Changing a nanobody against a predicted ester cyclase from Vogesella

The target is a predicted ester cyclase from Vogesella, or possibly one domain of it.

Target sequence: MHTGITRRVALLTVAGGMMLSAGSWAATPLQVVQQYMAGWNAHDANQAAMAMDPEVEYYDVTVGESQYGVVVARDNVIRFFMNSFPDLKWQMLDKPVVTKNEVVFRWRFTGTNTGPNIDSSINEGKATGKPINFEGLSLVRIKNNKIVYQGDFYDALSLNKQLGNIK

Starting nanobody: QVQLVESGGGLVQAGGSLRLSCAASGISSDNQRRGWYRQAPGKERELVAGIVIRNGVPYYADSVKGRFTISRDNAKNTVYLQMNSLKPEDTAVYYCAALDLSEDGDRYWGQGTQVTVSS

Predicted starting complex, target first:
Amino acid sequence: MHTGITRRVALLTVAGGMMLSAGSWAATPLQVVQQYMAGWNAHDANQAAMAMDPEVEYYDVTVGESQYGVVVARDNVIRFFMNSFPDLKWQMLDKPVVTKNEVVFRWRFTGTNTGPNIDSSINEGKATGKPINFEGLSLVRIKNNKIVYQGDFYDALSLNKQLGNIK
Amino acid sequence: QVQLVESGGGLVQAGGSLRLSCAASGISSDNQRRGWYRQAPGKERELVAGIVIRNGVPYYADSVKGRFTISRDNAKNTVYLQMNSLKPEDTAVYYCAALDLSEDGDRYWGQGTQVTVSS
Repeated sequence: MHTGITRRVALLTVAGGMMLSAGSWAATPLQVVQQYMAGWNAHDANQAAMAMDPEVEYYDVTVGESQYGVVVARDNVIRFFMNSFPDLKWQMLDKPVVTKNEVVFRWRFTGTNTGPNIDSSINEGKATGKPINFEGLSLVRIKNNKIVYQGDFYDALSLNKQLGNIK
Repeated sequence: QVQLVESGGGLVQAGGSLRLSCAASGISSDNQRRGWYRQAPGKERELVAGIVIRNGVPYYADSVKGRFTISRDNAKNTVYLQMNSLKPEDTAVYYCAALDLSEDGDRYWGQGTQVTVSS
């Protein structure tokens, strides 16, 4: 479940033109993640998927198993959440931890559930109309300027309470 | 010193089948993806099928689902692509690829094998 408000992160990346020039041939790991988040905040699943390796592994801790391939990531994760929260915003919180090949960062995801519920078993998957605001943490590994691993660890209890899916 | 050696390409009639093989050497980690990409003239190289070496989970491009099957033989460090119901649009050079996810690993390519599907 990818969530967060990235307008500050995206603006920092775009506004910090030196980072764009540093990424013209070989983007830094952070620049790749910022490009990925910009796709989310543009509500363009194809744009977000362009930051991913075709063989990306996507781990959602609440599912408890990895999914593989950019088509699955784009359609079953990215577009899924964009459809459920058409006004989503995904924001990086605090300074990320960046290594040679990895980015670890806290984030905040906000939006309103005006599309399908993320739990299709609740009220036949109908929209709840409820606002959400919750935090998570992602581990992202990059190789050859593409995301090869995306692990999302988020506050699913708060998310589902906010949606009214649980008490 | 990673080496990927493809075999099994050739000319086949539409509706026919081919089986590609890719033997790998010089990759010591089981934390890798092995797969097949293809490139038709004037087009970008695209993923056809891949497999997780550690657990055998396959993934496919939409254009080949239901027709192609990827499998692995870890004892031989070899992956196979069974291509059934071949179409003229499957004509391309097919490249074996390995994505080594270990700390010092990289993405590696074979030399490619031509697959030609005549109508």

All structures and binding outcomes here are computed predictions rather than measurements.

The starting nanobody, numbered sequentially along its chain, is the reference, and the first variant carries Y59F+L101R. Binder Tyr59 in CDR2 hydrogen-bonds to target Glu55 and rests against both it and Tyr68, while binder Leu101 in CDR3 lies against target Lys143 and Val148. The variant ranks far worse and is dropped. Its placement on the target is uncertain, so no new contacts can be read. Phenylalanine lacks the hydroxyl that suits Glu55, a plausible cost, but either change could be responsible.

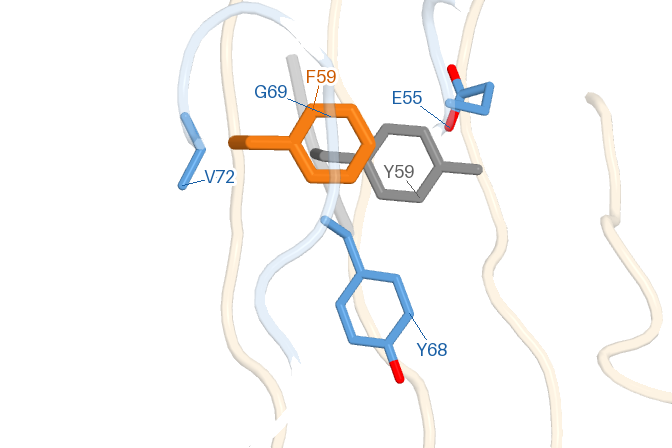
Y59F is shown with target Glu55, Tyr68, Gly69 and Val72, the old side chain in gray, the new one in orange and the target residues in blue. Only one of the repeated predictions is pictured each time, with dashes for its possible hydrogen bonds; the discussion ignores those that don't recur across predictions.

In G50Y+G105S, the binder loses Gly50 of CDR2, which only grazes target Glu55, and Gly105 of CDR3, whose backbone hydrogen-bonds to target Lys143. The pair is predicted to be severely damaging, and the reference stays. No reliable complex emerges, though a tyrosine ring may be too large for the space at position 50.

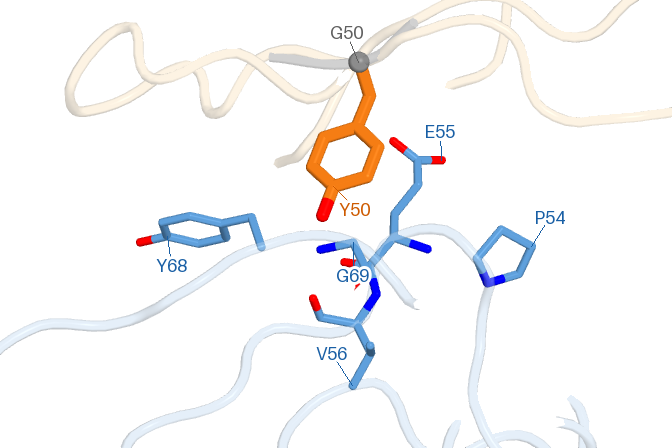
G50Y, overlaid on the reference pose, appears with target Pro54, Glu55 and Tyr68.

Y59K+G105K puts lysines where the binder meets target Glu55 and Tyr68 through Tyr59, and target Lys143 through Gly105. The modelled interaction gets much weaker, with no dependable pose. Lysine could pair with a glutamate, but it offers no ring to Tyr68, and at 105 it may bring positive charge close to Lys143.

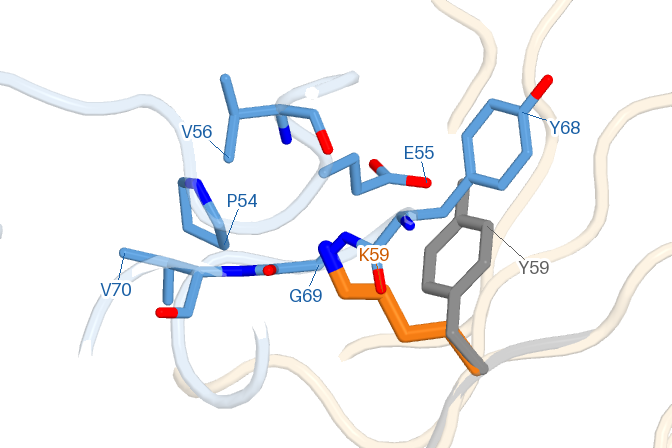
Y59K is superimposed on the reference pose near target Glu55, Tyr68 and Gly69.

R33I+L101A reaches into CDR1, where binder Arg33 forms a salt bridge with target Glu57 and leans on Glu55 and Tyr68. It also shortens the leucine beside target Lys143 and Val148. By the score, this variant is far inferior. The model cannot settle on a placement, perhaps because both patches lose contact with nothing to compensate.

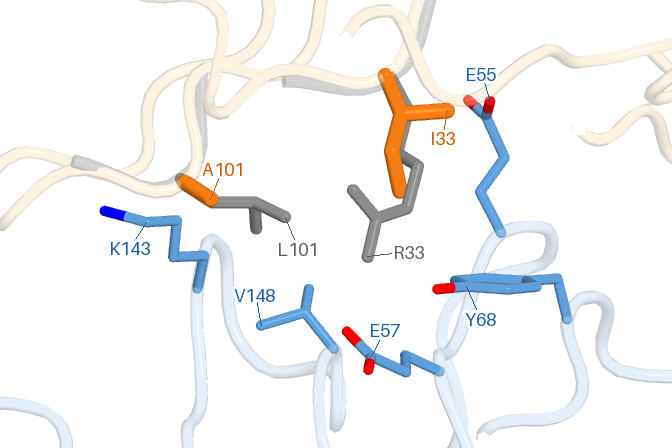
R33I+L101A is laid over the reference pose with target Glu55, Glu57, Tyr68, Lys143 and Val148.

Y59L+S102G replaces the binder tyrosine at target Glu55 and Tyr68, along with CDR3 Ser102, whose backbone hydrogen-bonds to target Lys143. Together the changes are predicted to diminish binding sharply and leave the pose unresolved. Leucine is hydrophobic but cannot hydrogen-bond through its side chain, and glycine may loosen the loop.

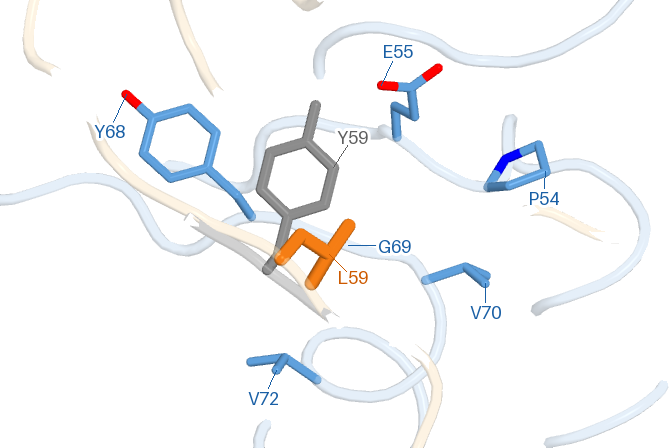
Y59L is drawn on the reference pose beside target Glu55, Tyr68 and Gly69.

R33M+V52D removes the binder arginine paired with target Glu57 and alters CDR2 Val52, which sits against target Tyr68. It ranks far worse, without a trustworthy complex. Losing a positive charge while adding a negative one probably suits a surface bearing Glu55 and Glu57 poorly.

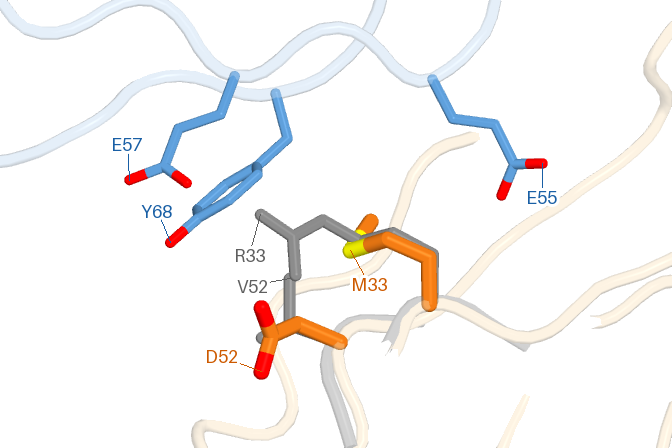
R33M+V52D is overlaid on the reference pose with target Glu55, Glu57 and Tyr68.

L101A+R107K trims the binder leucine at target Lys143 and Val148 and swaps CDR3 Arg107, which is salt-bridged to target Asp53 and Glu55. The combination is predicted to be highly damaging, and its docking is uncertain. Lysine keeps the charge, but arginine's broad guanidinium group may be better at spanning neighboring carboxylates.

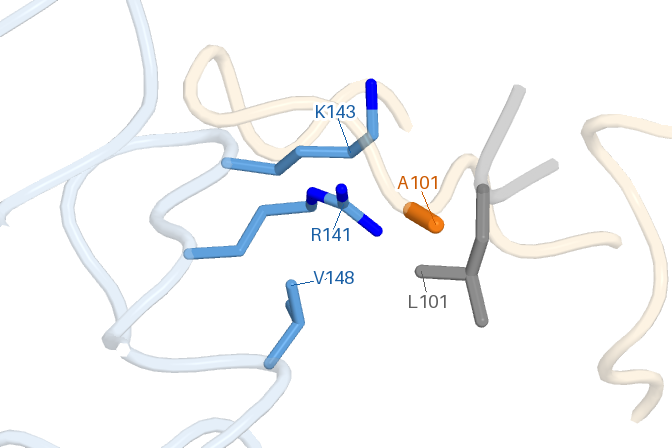
L101A appears on the reference pose near target Arg141, Lys143 and Val148.

D106S+R107Y changes adjacent CDR3 residues: Asp106 hydrogen-bonds to target Asn144, and Arg107 pairs with target Asp53 and Glu55. The variant is inferior by the score, so the starting design remains the reference. Here the new contacts can be read. Binder Ser106 only brushes Lys143, Tyr107 hydrogen-bonds to Glu55, and framework Asp62 gains contact with target Val71. These apparently do not repay the lost salt bridges and the lost bond to Asn144.

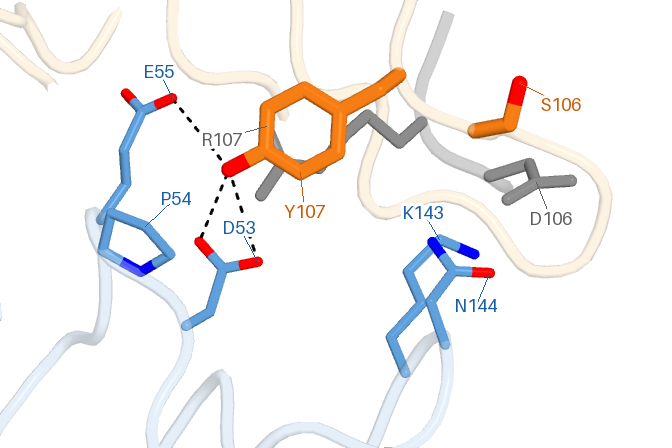
D106S+R107Y is shown with target Asp53, Glu55, Lys143 and Asn144.

R33G+L101F strips away the binder side chain that meets target Glu55, Glu57 and Tyr68, and puts a ring in place of the leucine at Lys143 and Val148. Predicted binding is greatly diminished, and no convincing pose remains. Phenylalanine cannot offer charge to the acidic patch, so the loss of arginine may go unanswered.

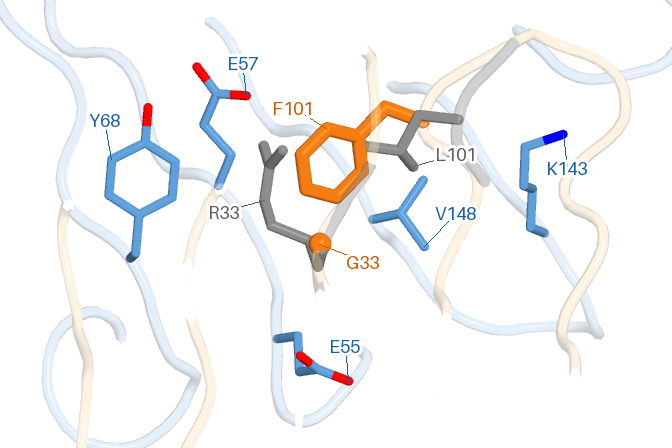
R33G+L101F is superimposed on the reference pose with target Glu55, Glu57, Tyr68, Lys143 and Val148.

With G105E+R107K, the changes fall on the binder glycine bonded to target Lys143 and the arginine bridging Asp53 and Glu55. The modelled interaction becomes much weaker, and the placement is unreliable. Glutamate near a lysine looks attractive on paper, but complementary charges help only if the loop can bring them together.

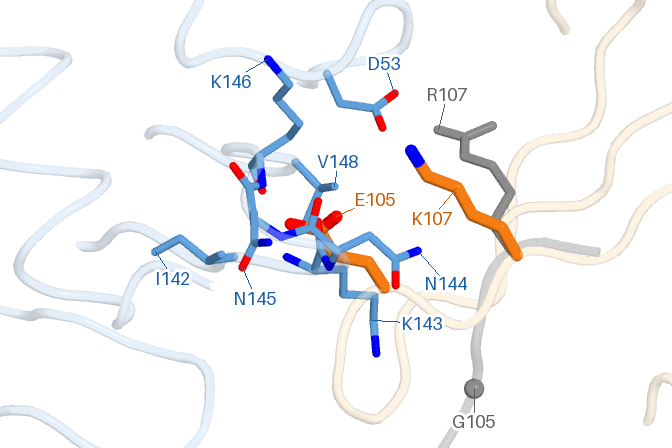
G105E+R107K is laid over the reference pose near target Asp53, Lys143, Asn144 and Val148.

L101R+D106Y replaces the binder's contacts from Leu101 to target Lys143 and Val148 and from Asp106 to Asn144. This variant ranks far worse and yields no firm pose. In this setting, adding a positive charge and removing a negative one may disfavor the approach to Lys143.

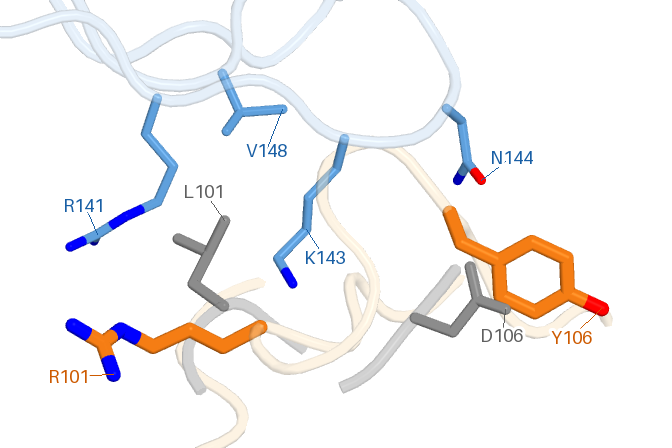
L101R+D106Y is drawn on the reference pose with target Arg141, Lys143, Asn144 and Val148.

Y59I+G105A alters binder Tyr59, at target Glu55 and Tyr68, and adds a methyl group to Gly105, at target Lys143. The result is far inferior by the score, with the complex poorly defined. Isoleucine supplies neither ring nor hydroxyl, which may matter, although the alanine's share is unknown.

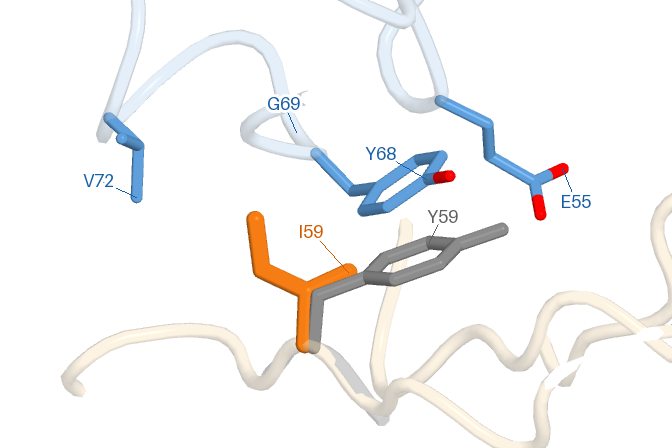
Y59I is overlaid on the reference pose beside target Glu55, Tyr68 and Gly69.

Y59K+G105W revisits the same binder tyrosine and glycine, with their hydrogen bonds to target Glu55 and Lys143. It is predicted to be severely damaging, again without a credible placement. Every replacement of Tyr59 has fared badly, suggesting that tyrosine matters here, though each came with another change. Little can therefore be concluded about tryptophan at 105.

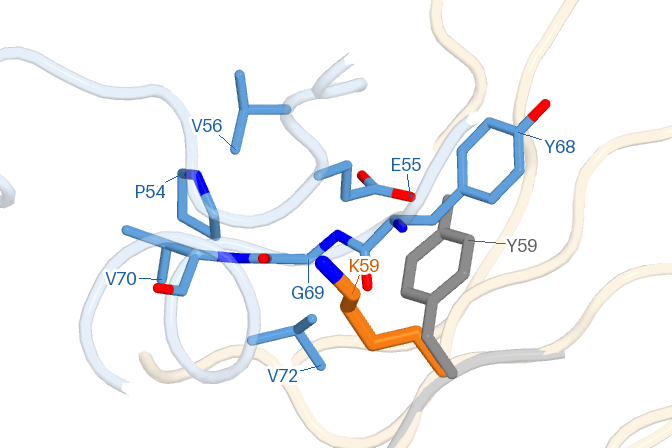
Y59K appears on the reference pose with target Glu55, Tyr68, Gly69 and Val72.

D106Y+R107K exchanges the binder aspartate bonded to target Asn144 and the arginine paired with Asp53 and Glu55. The modelled interaction weakens greatly, and no pose is well supported. Lysine at 107 has now fared badly beside several different changes, hinting that charge alone is insufficient there.

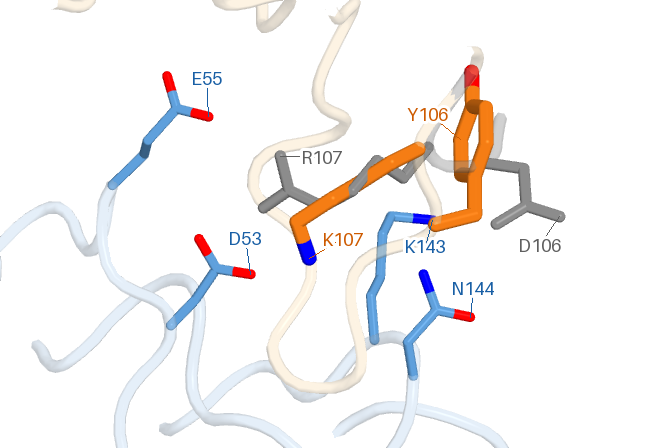
D106Y+R107K is superimposed on the reference pose near target Asp53, Glu55, Lys143 and Asn144.

L101M+D106F changes the binder leucine against target Lys143 and Val148 and the aspartate at Asn144. It ranks far worse, leaving the reference unchanged. With the docking uncertain, contacts cannot explain the result, though phenylalanine lacks the polar group that aspartate offers this region.

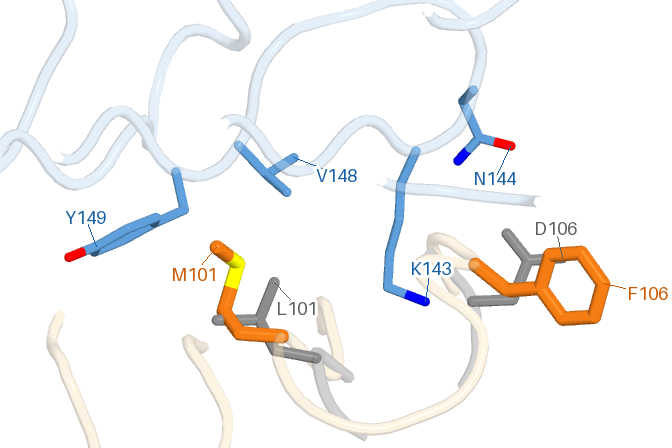
L101M+D106F is laid over the reference pose with target Lys143, Asn144 and Val148.

P58T+G105Y replaces CDR2 Pro58, which has no consistent contact with the target, and Gly105, whose backbone bonds to target Lys143. The pair is predicted to be advantageous and becomes the reference. The pose shifts, and binder Tyr105 lies against Lys143 and Val148, while Thr58 makes no regular contact. Binder Asp62 now meets target Val71 and forms a salt bridge with Arg74, and binder Arg33 trades its packing against Glu55 for a hydrogen bond to that residue's backbone. Binder Leu101 disengages, and Ser102 loses its bond to Lys143. The tyrosine ring plausibly takes over from leucine in covering the valine and the lysine's hydrocarbon stem, but Thr58 could contribute by reshaping CDR2.

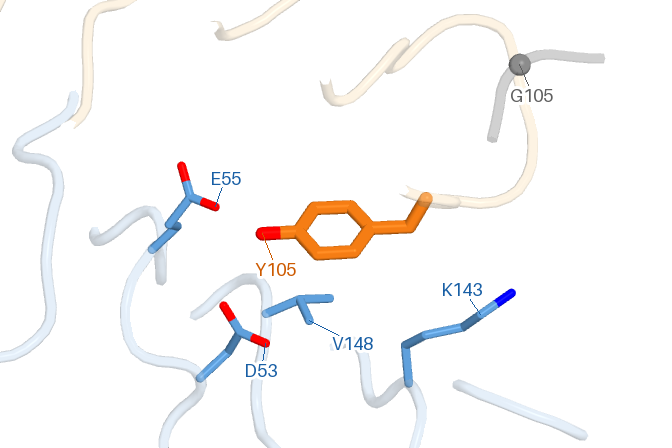
G105Y is shown with target Asp53, Glu55, Lys143 and Val148, the previous binder overlaid on the new pose.

R33S+L101R is made on this new reference. Binder Arg33 currently bonds to the backbone of target Glu55, pairs with Glu57 and rests on Tyr68, whereas Leu101 has no stable contact. The changes are predicted to boost binding, and both are kept. Binder Ser33 only skims Glu55, but Arg101 now hydrogen-bonds to the Glu55 backbone and lies against Tyr68. Binder Leu99 also gains contact with Glu55, and Tyr105 with target Arg141. Arg101 seems to inherit much of Arg33's job, with the small serine making room. That could explain why L101R fared badly with Arg33 still present, and why removing Arg33 fared badly without this substitute, although those variants also lacked Thr58 and Tyr105.

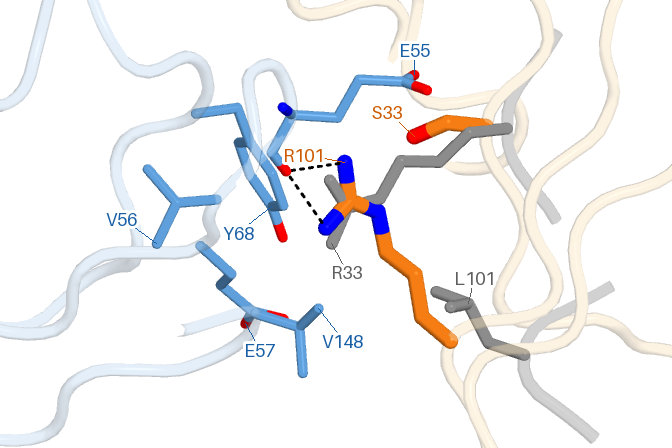
R33S+L101R is shown with target Glu55, Glu57, Tyr68 and Val148.

The best design overall carries R33S+P58T+L101R+G105Y. It ranks far better than the start, and its interface is modelled with confidence.

Final nanobody: QVQLVESGGGLVQAGGSLRLSCAASGISSDNQSRGWYRQAPGKERELVAGIVIRNGVTYYADSVKGRFTISRDNAKNTVYLQMNSLKPEDTAVYYCAALDRSEDYDRYWGQGTQVTVSS

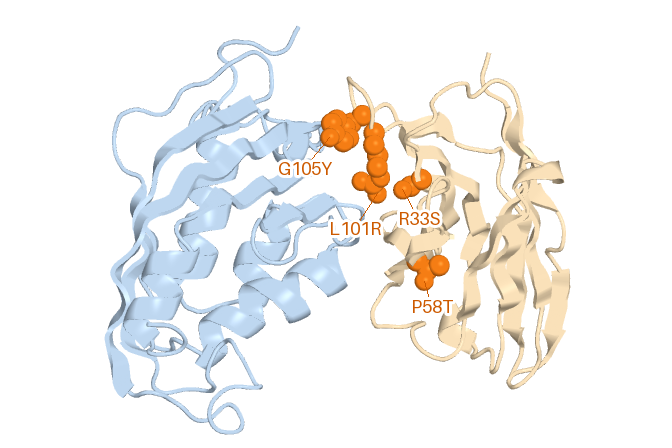
The whole final complex shows the target in pale blue and the binder in pale orange, with side chains that differ from the start as orange spheres.

The predictions favor a binder that surrounds the target's loop residues Glu55 and Tyr68. Binder Tyr37 and Tyr59 hydrogen-bond to Glu55, Arg101 reaches its backbone, and Arg107 forms salt bridges with it and Asp53. Hydrophobic side chains complete the site, with binder Leu47 against Pro54 and Glu55, Leu99 against Glu55, and Val52 and Val57 joining Tyr59 and Arg101 around Tyr68. An arginine at 101 is favored in combination with a small residue at 33.

On the target strands bearing Arg141, Lys143 and Val148, the models favor a tyrosine ring from position 105, supported by a backbone hydrogen bond from binder Asp104 and a salt bridge from Asp106, both to Lys143. Binder Asp62 adds contact with helical Val71 and Arg74, although it also sits near the like-charged target Asp75.

The predictions discourage replacing Tyr59, Asp106 or Arg107, adding bulk at 50, placing an acid at 52, or removing Arg33 with nothing to take its role. Because changes always came in pairs, these warnings apply most firmly to the combinations tried, and a change that ranks poorly in one setting may be favored in another.